The target is a STAS/SEC14 domain-containing protein from Lachnospiraceae.

Target sequence: MREEEMAGIKKESFRLFYGGGELWIEHLDGIHEATDAAILKLREDYARLKRPSMPGAVAVNLEGTRVNAPLITEIARLFMSGEKRITRVAFVGVGRAEKKALKKALSKSGFVIAFREDFEKAKEWLLSGGS

Starting minibinder sequence: SEEEERLRRLREQVQDLPGAIRLWRKKLRKIDKAIDKGGLSEEEIEDYREYLEDIEAEVERFAPLMKKREARRLLREVRRLRRKLRRAWRRLRQ

This is the structural model for those sequences.
Amino acid sequence: MREEEMAGIKKESFRLFYGGGELWIEHLDGIHEATDAAILKLREDYARLKRPSMPGAVAVNLEGTRVNAPLITEIARLFMSGEKRITRVAFVGVGRAEKKALKKALSKSGFVIAFREDFEKAKEWLLSGGS
Amino acid sequence: SEEEERLRRLREQVQDLPGAIRLWRKKLRKIDKAIDKGGLSEEEIEDYREYLEDIEAEVERFAPLMKKREARRLLREVRRLRRKLRRAWRRLRQ
Repeated sequence: MREEEMAGIKKESFRLFYGGGELWIEHLDGIHEATDAAILKLREDYARLKRPSMPGAVAVNLEGTRVNAPLITEIARLFMSGEKRITRVAFVGVGRAEKKALKKALSKSGFVIAFREDFEKAKEWLLSGGS
Repeated sequence: SEEEERLRRLREQVQDLPGAIRLWRKKLRKIDKAIDKGGLSEEEIEDYREYLEDIEAEVERFAPLMKKREARRLLREVRRLRRKLRRAWRRLRQ
């Protein structure tokens, strides 16, 4: 595994207290081609995110990570399993083809998704309540 | 230093500390109200126990960034609610 991919995998996902609210920040960025490692990281992070105390507004950073069918399938599987608590998901660093694939994979979800060009805009949208 | 890095990571995660304190208080008030209303199932009591554990861990983690008095008050309230929830659980078992 490349040194850069290890740095991305070690990046902590966490609850952010910001702007009078709280968000879950999912770091899946900088993992490059290491799809299996990204999936394992997401599963470990989701064990924390699924707890009842966790926020339902989630930002997912995918910048610098290959967003392919296996990763998209796992994102959809995990996030739709927590649908009652998760209300909004914003994706960052996703290209046009990957946006289309994510929209399709999440088309039956009960939560609202958005795509934003950077993390600051994702946080703003999540705090607005998706209104 | 390691201490400087630790504080920097904490600040990264709590960019609105007054807001975090308000949210913790709100969550504790909601739990208190739910216990007072009564009728909690065993599953609901366990969910609230887990919720209180998470709030405690968060307050303890961010305590270095807070006034000592504020952190102690929050942790005292968590302990009070944990005891209150334990009484509710005992009543349910009888």

All structures and binding effects described here are computed, and would need to be confirmed by experiment.

Trial 1 makes Q13R, Q15M and L23V in the starting design, the initial parent sequence. Binder Gln13, in helix 1, hydrogen-bonds to target Glu12 and lies against Phe14. Gln15, in the following loop, touches target Leu16 and Tyr18, and Leu23, in helix 2, touches Phe17, Gly21 and Glu22. Predicted binding is far weaker, and the edits are dropped. No reliable pose emerges, so the cause is uncertain, though the shorter valine may leave a gap beside target Phe17.

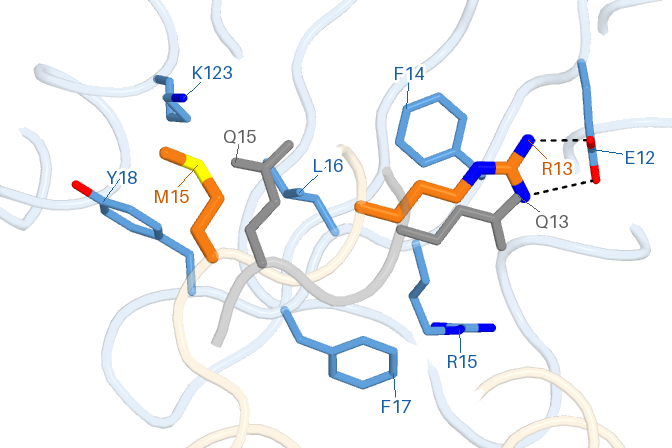
Q13R and Q15M near target Glu12, Phe14, Leu16 and Tyr18, with old side chains gray, new ones orange and target residues blue. Each close-up shows one of several predicted models, with close polar atoms joined by dashes; some don't hold up in repeat predictions, and the text doesn't count them.

Trial 2 combines A20N, L23I and Y51L. Binder Ala20 and Leu23 both rest on target Phe17, while Tyr51, in helix 3, covers target Pro52 and Ser53. The combination is predicted to impair binding severely and is set aside. The complex cannot be modelled with confidence. A polar amide and a β-branched side chain may fit poorly around the phenyl ring, and leucine offers the proline no aromatic face.

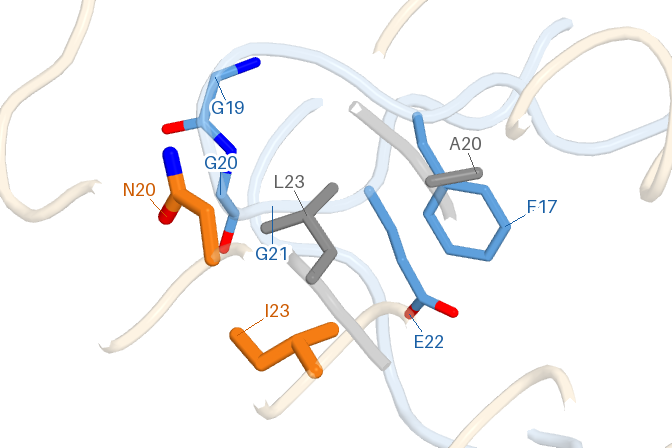
L23I and A20N beside target Phe17, Gly21 and Glu22.

In trial 3, the edits are W24A and E58N. Binder Trp24, in helix 2, contacts target Phe17, and Glu58, in helix 3, forms a salt bridge with target Arg15. Together they are predicted to weaken binding greatly, so the parent sequence stands. No dependable pose is found. Removing the indole plausibly strips away much of the nonpolar surface that receives target Phe17, although the edits are not tested separately.

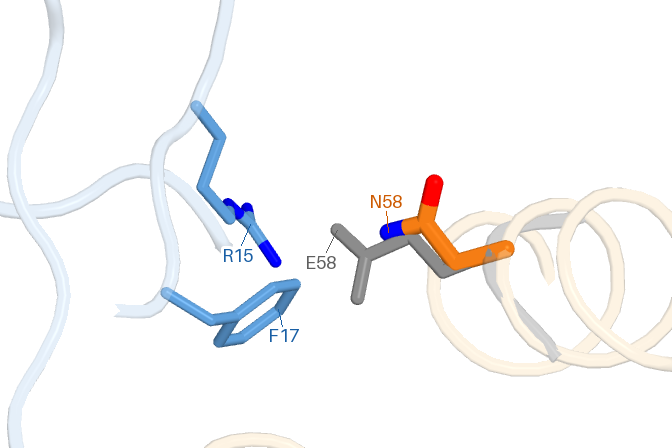
E58N near target Arg15 and Phe17, with the variant laid onto the earlier design's pose.

Trial 4 pairs L23R with D54S. Binder Leu23 sits against target Phe17, Gly21 and Glu22, and Asp54, in helix 3, makes a salt bridge to target Arg51 and a hydrogen bond to Ser53. Predicted binding is weaker, and neither edit is kept. The binder adopts a different pose, in which its Arg23 only grazes target Gly20 and its Ser54 meets Phe17. Losing a hydrophobic contact and a charge pair together probably removes support for the original orientation.

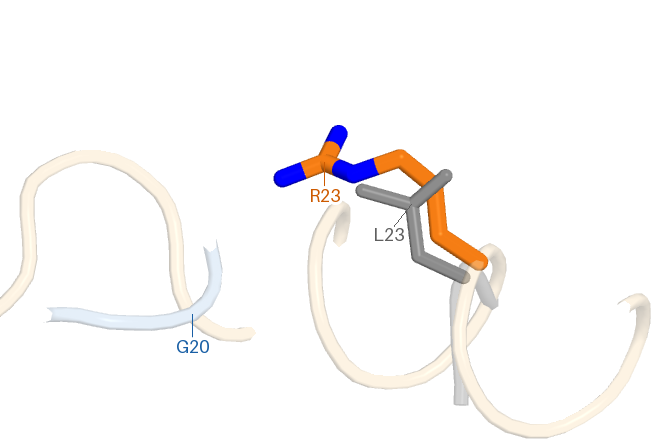
L23R near target Gly20, with the old binder laid onto the new pose.

Trial 5 introduces Q13L, K27Y and Y51N. Binder Gln13 hydrogen-bonds to target Glu12, Lys27 in helix 2 pairs with Glu22 while lying near the like-charged Arg15, and Tyr51 covers Pro52 and Ser53. These edits are predicted to impair binding sharply and are discarded. The placement of the binder is uncertain. Any relief of repulsion from target Arg15 may be outweighed by the loss of polar partners and of the ring over the proline.

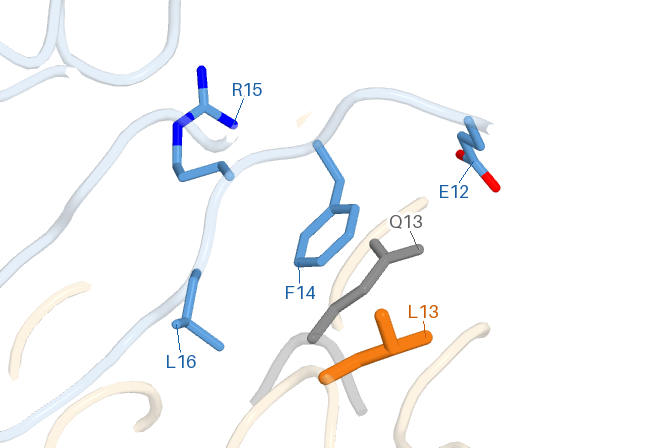
Q13L beside target Glu12, Phe14, Arg15 and Leu16.

Trial 6 tests Y51W with E58N. Binder Tyr51 lies on target Pro52 and Ser53, and Glu58 is paired with target Arg15. The pair is predicted to improve binding, and both edits enter the parent sequence. Binder Trp51 hydrogen-bonds to the backbone of target Pro52 and rests on Ser53, while Asn58 touches Phe17. Binder Asp54 gives up its bonds to target Arg51 and Ser53 and takes over the salt bridge to Arg15, and binder Gln13 loses its bond to target Glu12. The indole, which combines a broad face with an NH donor, is a plausible source of the gain, but its effect is not isolated.

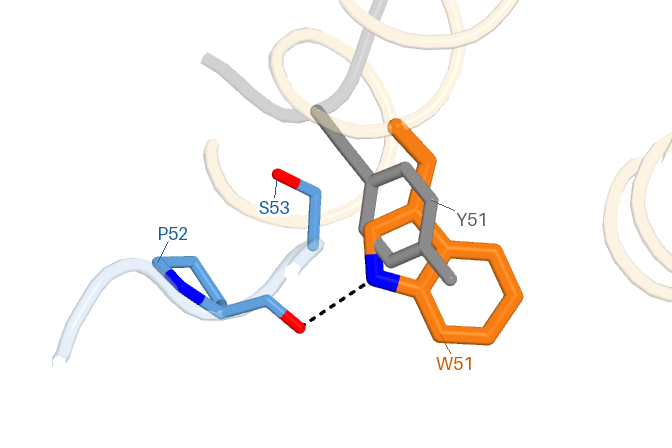
Y51W against target Pro52 and Ser53.

Trial 7 makes G19Y and F62Y. Binder Gly19, in helix 2, just brushes target Gly20, and Phe62, in helix 3, contacts target Phe17. Binding is predicted to be much weaker, and the parent sequence is retained. Binder Tyr19 reaches target Phe17, Gly20 and Gly21, but Tyr62 only skims Arg15 and Phe17. Binder Leu23 and Lys27 lose hold of target Glu22, and Asp54 loses Arg15. The added bulk seems to displace useful neighbors, so new contacts need not mean a better fit.

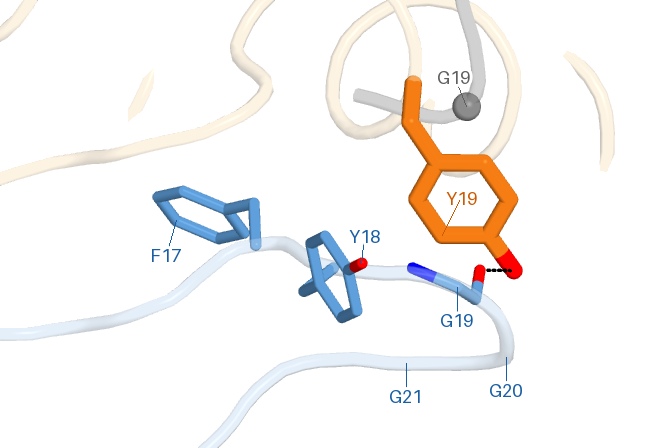
G19Y near target Phe17, Gly20 and Gly21.

Trial 8 applies D47N and E50L, both in helix 3. Binder Asp47 and Glu50 each touch target Pro52, and Glu50 also forms a salt bridge with target Arg51. Predicted binding is essentially unchanged, and the edits are not adopted. Both new residues still touch the proline, but the salt bridge is gone. That charge pair may contribute little, or nonpolar packing by leucine may compensate for it.

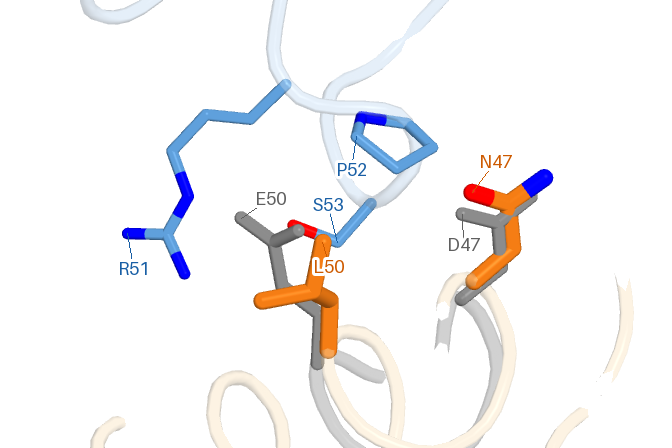
E50L and D47N beside target Arg51, Pro52 and Ser53.

In trial 9, the edits are D16Y and N58Q. Binder Asp16, in the loop, pairs its backbone with target Phe17, touches Tyr18 and Gly19, and hydrogen-bonds to the backbone of Gly20. Binder Asn58 touches target Phe17. The variant is predicted to weaken binding markedly and is rejected. It yields no trustworthy pose. A short carboxylate is well suited to accepting backbone hydrogen bonds at a turn, a role tyrosine probably cannot fill.

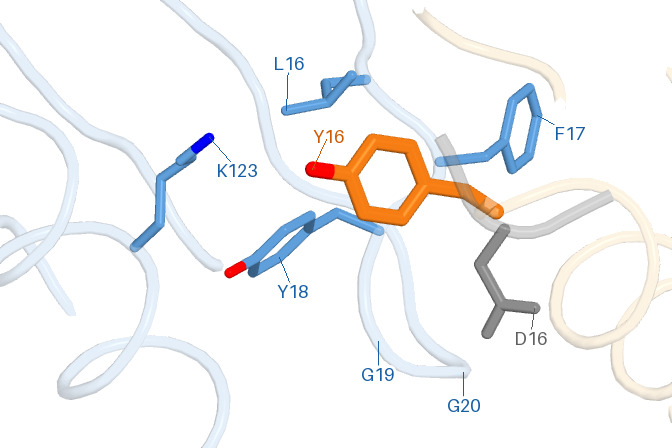
D16Y near target Phe17, Tyr18, Gly19 and Gly20, with the variant laid onto the earlier design's pose.

Trial 10 combines E12A, Q15L and K27R. Binder Glu12, in helix 1, grazes target Leu16. Binder Gln15 lies on target Leu16 and Tyr18, pairs its backbone with Phe17 and here hydrogen-bonds to Lys123, while Lys27 bridges to Glu22. A large weakening of binding is predicted, leaving the parent sequence as it is. No pose is well defined. Leucine cannot bond to target Lys123, and a bulkier cation may sit poorly near Arg15, but neither explanation is established.

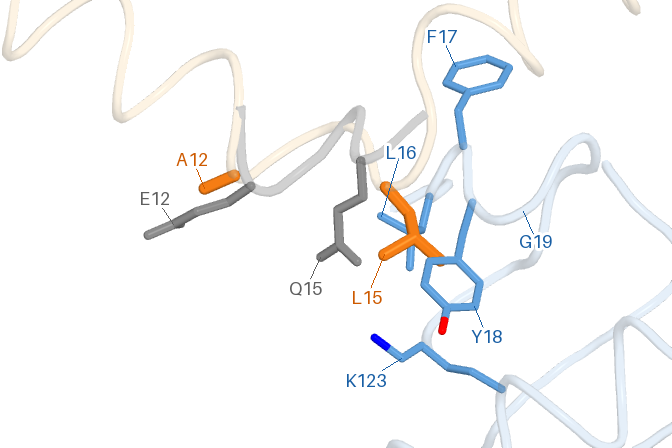
Q15L and E12A near target Leu16, Tyr18 and Lys123, with the variant laid onto the earlier design's pose.

Trial 11 makes E50L, N58E and R61K, all in helix 3. Binder Glu50 contacts target Arg51 and Pro52, Asn58 touches Phe17, and Arg61 has no persistent partner. This set is predicted to strengthen binding and becomes the parent sequence, with Trp51 retained. Binder Leu50 rests on target Pro52, Lys61 brushes target Glu12, and the restored Glu58 pairs with Arg15. Binder Asp54 returns from target Arg15 to Arg51, and Gln13 regains its bond to target Glu12. Separate acidic partners for these arginines may explain the gain. Given the neutral result of trial 8, E50L alone seems a less likely cause.

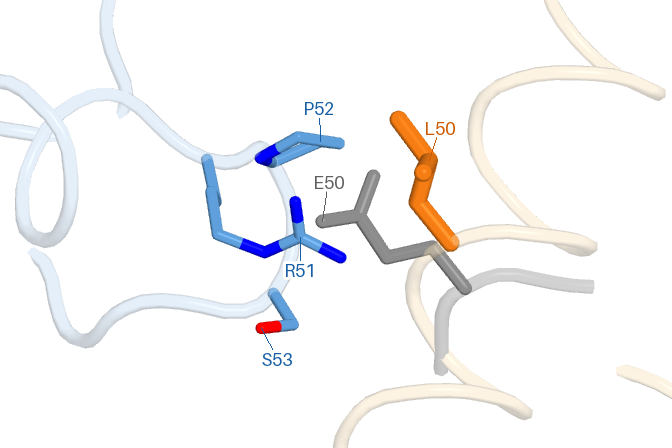
E50L beside target Arg51, Pro52 and Ser53.

Trial 12 introduces E3I, E58N and L65F. Binder Glu3, in helix 1, and Leu65, in helix 3, make no lasting contact with the target, whereas Glu58 pairs with target Arg15. Predicted binding is far weaker, and the edits are dropped. Binder Ile3 and Phe65 remain off the interface, and Asn58 touches target Phe17. Binder Asp54 again turns to target Arg15, now close to the like-charged Glu22, while binder Val14 loses Phe17 and Leu23 loses Gly21. Asn58 is tolerated in trial 6, so the lost salt bridge may not explain everything; the other edits could disturb the binder's own packing.

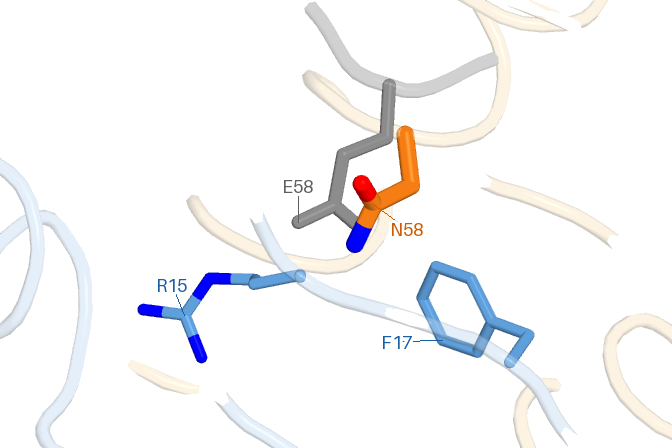
E58N near target Arg15 and Phe17.

Trial 13 tests E12D, L50G and W51R. Binder Glu12 lies on target Phe14, Leu50 on Pro52, and Trp51 on Pro52 and Ser53, with its hydrogen bond to the proline backbone. The changes are predicted to impair binding heavily and are not kept. Binder Asp12 only skims target Leu16, Gly50 has no stable contact, and the new arginine scarcely reaches Pro52. Binder Asp54 and Ile55 now meet the proline and Lys27 bonds to target Ser53, but these contacts apparently cannot replace the broad nonpolar cover. Glycine may also loosen helix 3.

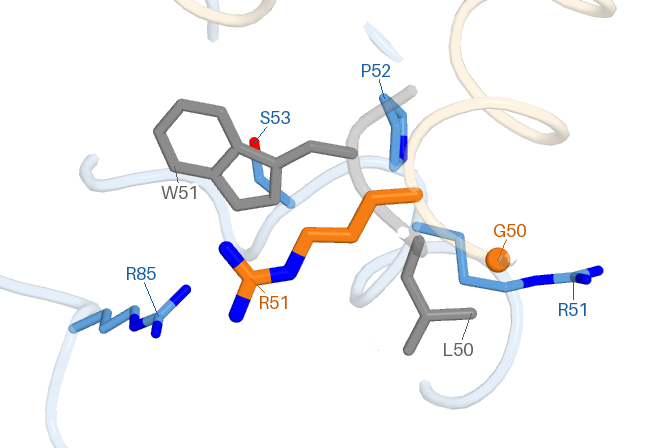
W51R and L50G near target Arg51, Pro52, Ser53 and Arg85.

Trial 14 pairs A20L with F62W. Binder Ala20 and Phe62 contact target Phe17 from helices 2 and 3, respectively. Binding is predicted to weaken drastically, so the parent sequence stays. No convincing pose results. Both replacements are hydrophobic but larger, which suggests that they crowd the space the target's ring needs.

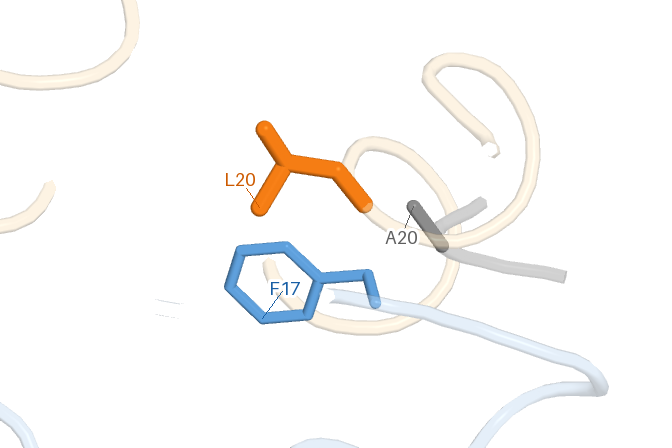
A20L beside target Phe17.

In trial 15, the edits are D16R and F62Y. Binder Asp16 contacts target Phe17, Tyr18 and the backbone of Gly20, and Phe62 lies against Phe17. Predicted binding is much weaker, and both edits are discarded. The binder has no reliable placement. Arginine cannot accept a hydrogen bond through its side chain as aspartate can, and the tyrosine hydroxyl, also present in trial 7, may be unwelcome in a nonpolar site.

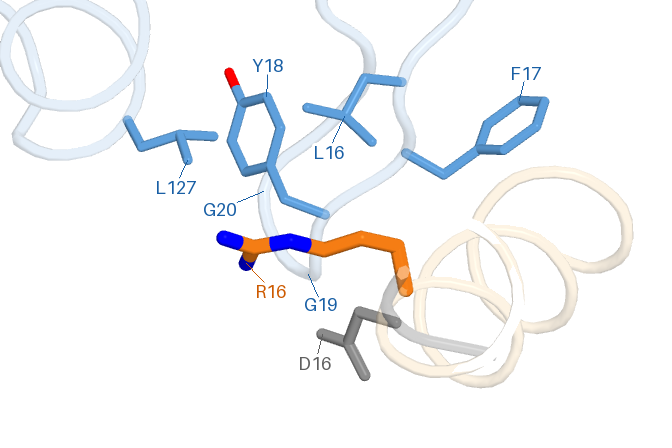
D16R near target Phe17, Tyr18, Gly19 and Gly20.

Trial 16 applies E12R and L50I. Binder Glu12 rests on target Phe14, and Leu50 on target Pro52. The pair is predicted to impair binding greatly and is set aside. Binder Arg12 only brushes target Leu16, and Ile50 contacts target Arg51 instead of the proline. Binder Gln13 loses its bond to target Glu12, Asp47 leaves Pro52, and Glu53 loses a salt bridge to Arg51. Both ends of the interface appear to slip, and the blame cannot be assigned to either edit.

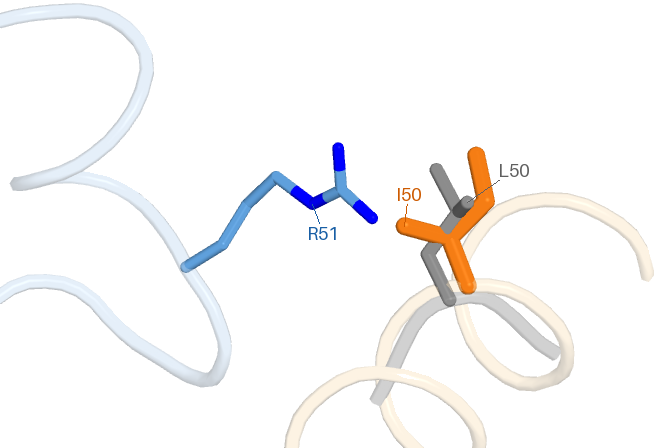
L50I beside target Arg51, with the old binder laid onto the new pose.

Trial 17 makes D16A and K27Y. Binder Asp16 hydrogen-bonds to the backbones of target Phe17 and Gly20, and Lys27 pairs with target Glu22. Much weaker binding is predicted, and the parent sequence is unchanged. No pose can be assigned confidently. Small, aromatic and basic replacements for Asp16 all occur in poorly performing variants, consistent with a need for its carboxylate, although each comes with another edit.

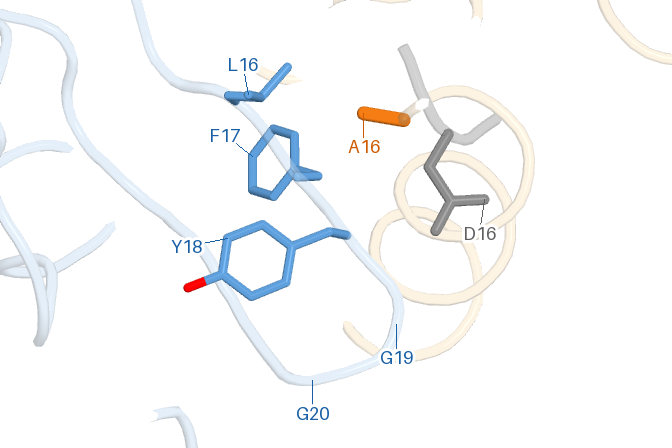
D16A near target Phe17, Tyr18, Gly19 and Gly20.

Trial 18 combines Q13M and E58H. Binder Gln13 hydrogen-bonds to target Glu12, lies on Phe14 and pairs its backbone with Phe17, while Glu58 bridges to target Arg15. These edits are predicted to weaken binding substantially and are rejected. Binder Met13 keeps the packing and backbone pairing but not the bond to target Glu12. Binder His58 touches target Arg15 and Phe17 without a salt bridge, and Asp54 abandons Arg51 and Ser53 for Arg15. Preserved packing seemingly does not make up for the disrupted polar network.

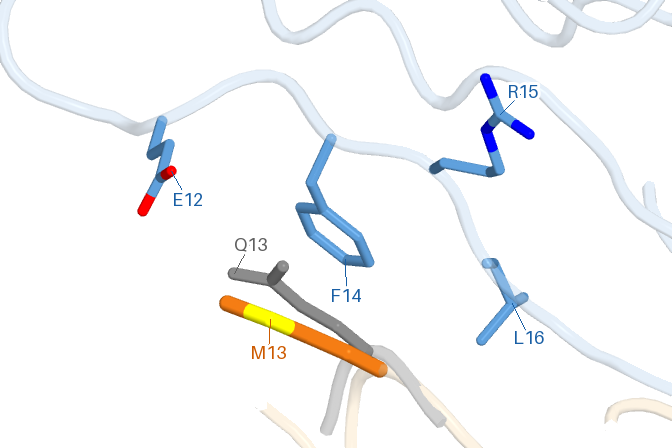
Q13M beside target Glu12, Phe14, Arg15 and Leu16.

The best design overall is that of trial 11, which differs from the start by E50L, Y51W and R61K. Its interface is modelled with confidence, and its predicted binding is far stronger than that of the starting design.

Final sequence: SEEEERLRRLREQVQDLPGAIRLWRKKLRKIDKAIDKGGLSEEEIEDYRLWLEDIEAEVEKFAPLMKKREARRLLREVRRLRRKLRRAWRRLRQ

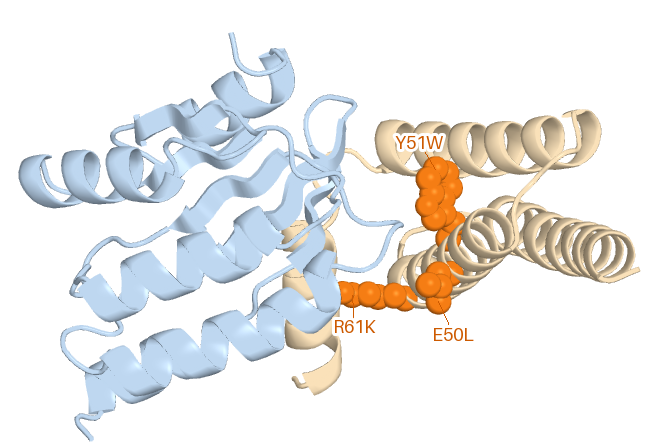
The whole final complex, with the target pale blue, the binder pale orange and side chains that differ from the start as orange spheres.

The predictions favor a binder that runs along the target strand from Phe14 to Tyr18, with backbone hydrogen bonds from binder Gln13, Gln15 and Asp16 to target Phe17. The favored side chains here are polar: glutamine at 13 to reach target Glu12, glutamine at 15 over Leu16 and Tyr18, and aspartate at 16 for the Gly20 turn. Target Phe17 appears to want a snug nonpolar pocket, supplied by binder Val14, Ala20, Leu23, Trp24 and Phe62. On the target's Pro52–Ser53 loop, the preferred cover is tryptophan at binder position 51, with leucine beside it at 50. The best modelled charge arrangement sets binder Glu58 against target Arg15, Asp54 and Glu53 against Arg51, and Lys27 against Glu22.

The predictions argue against enlarging, shrinking or adding polarity to the Phe17 pocket, placing bulk at binder position 19, replacing Asp16, or stripping the cover from target Pro52. Because every trial combines edits, these preferences describe groups of changes more securely than any single residue.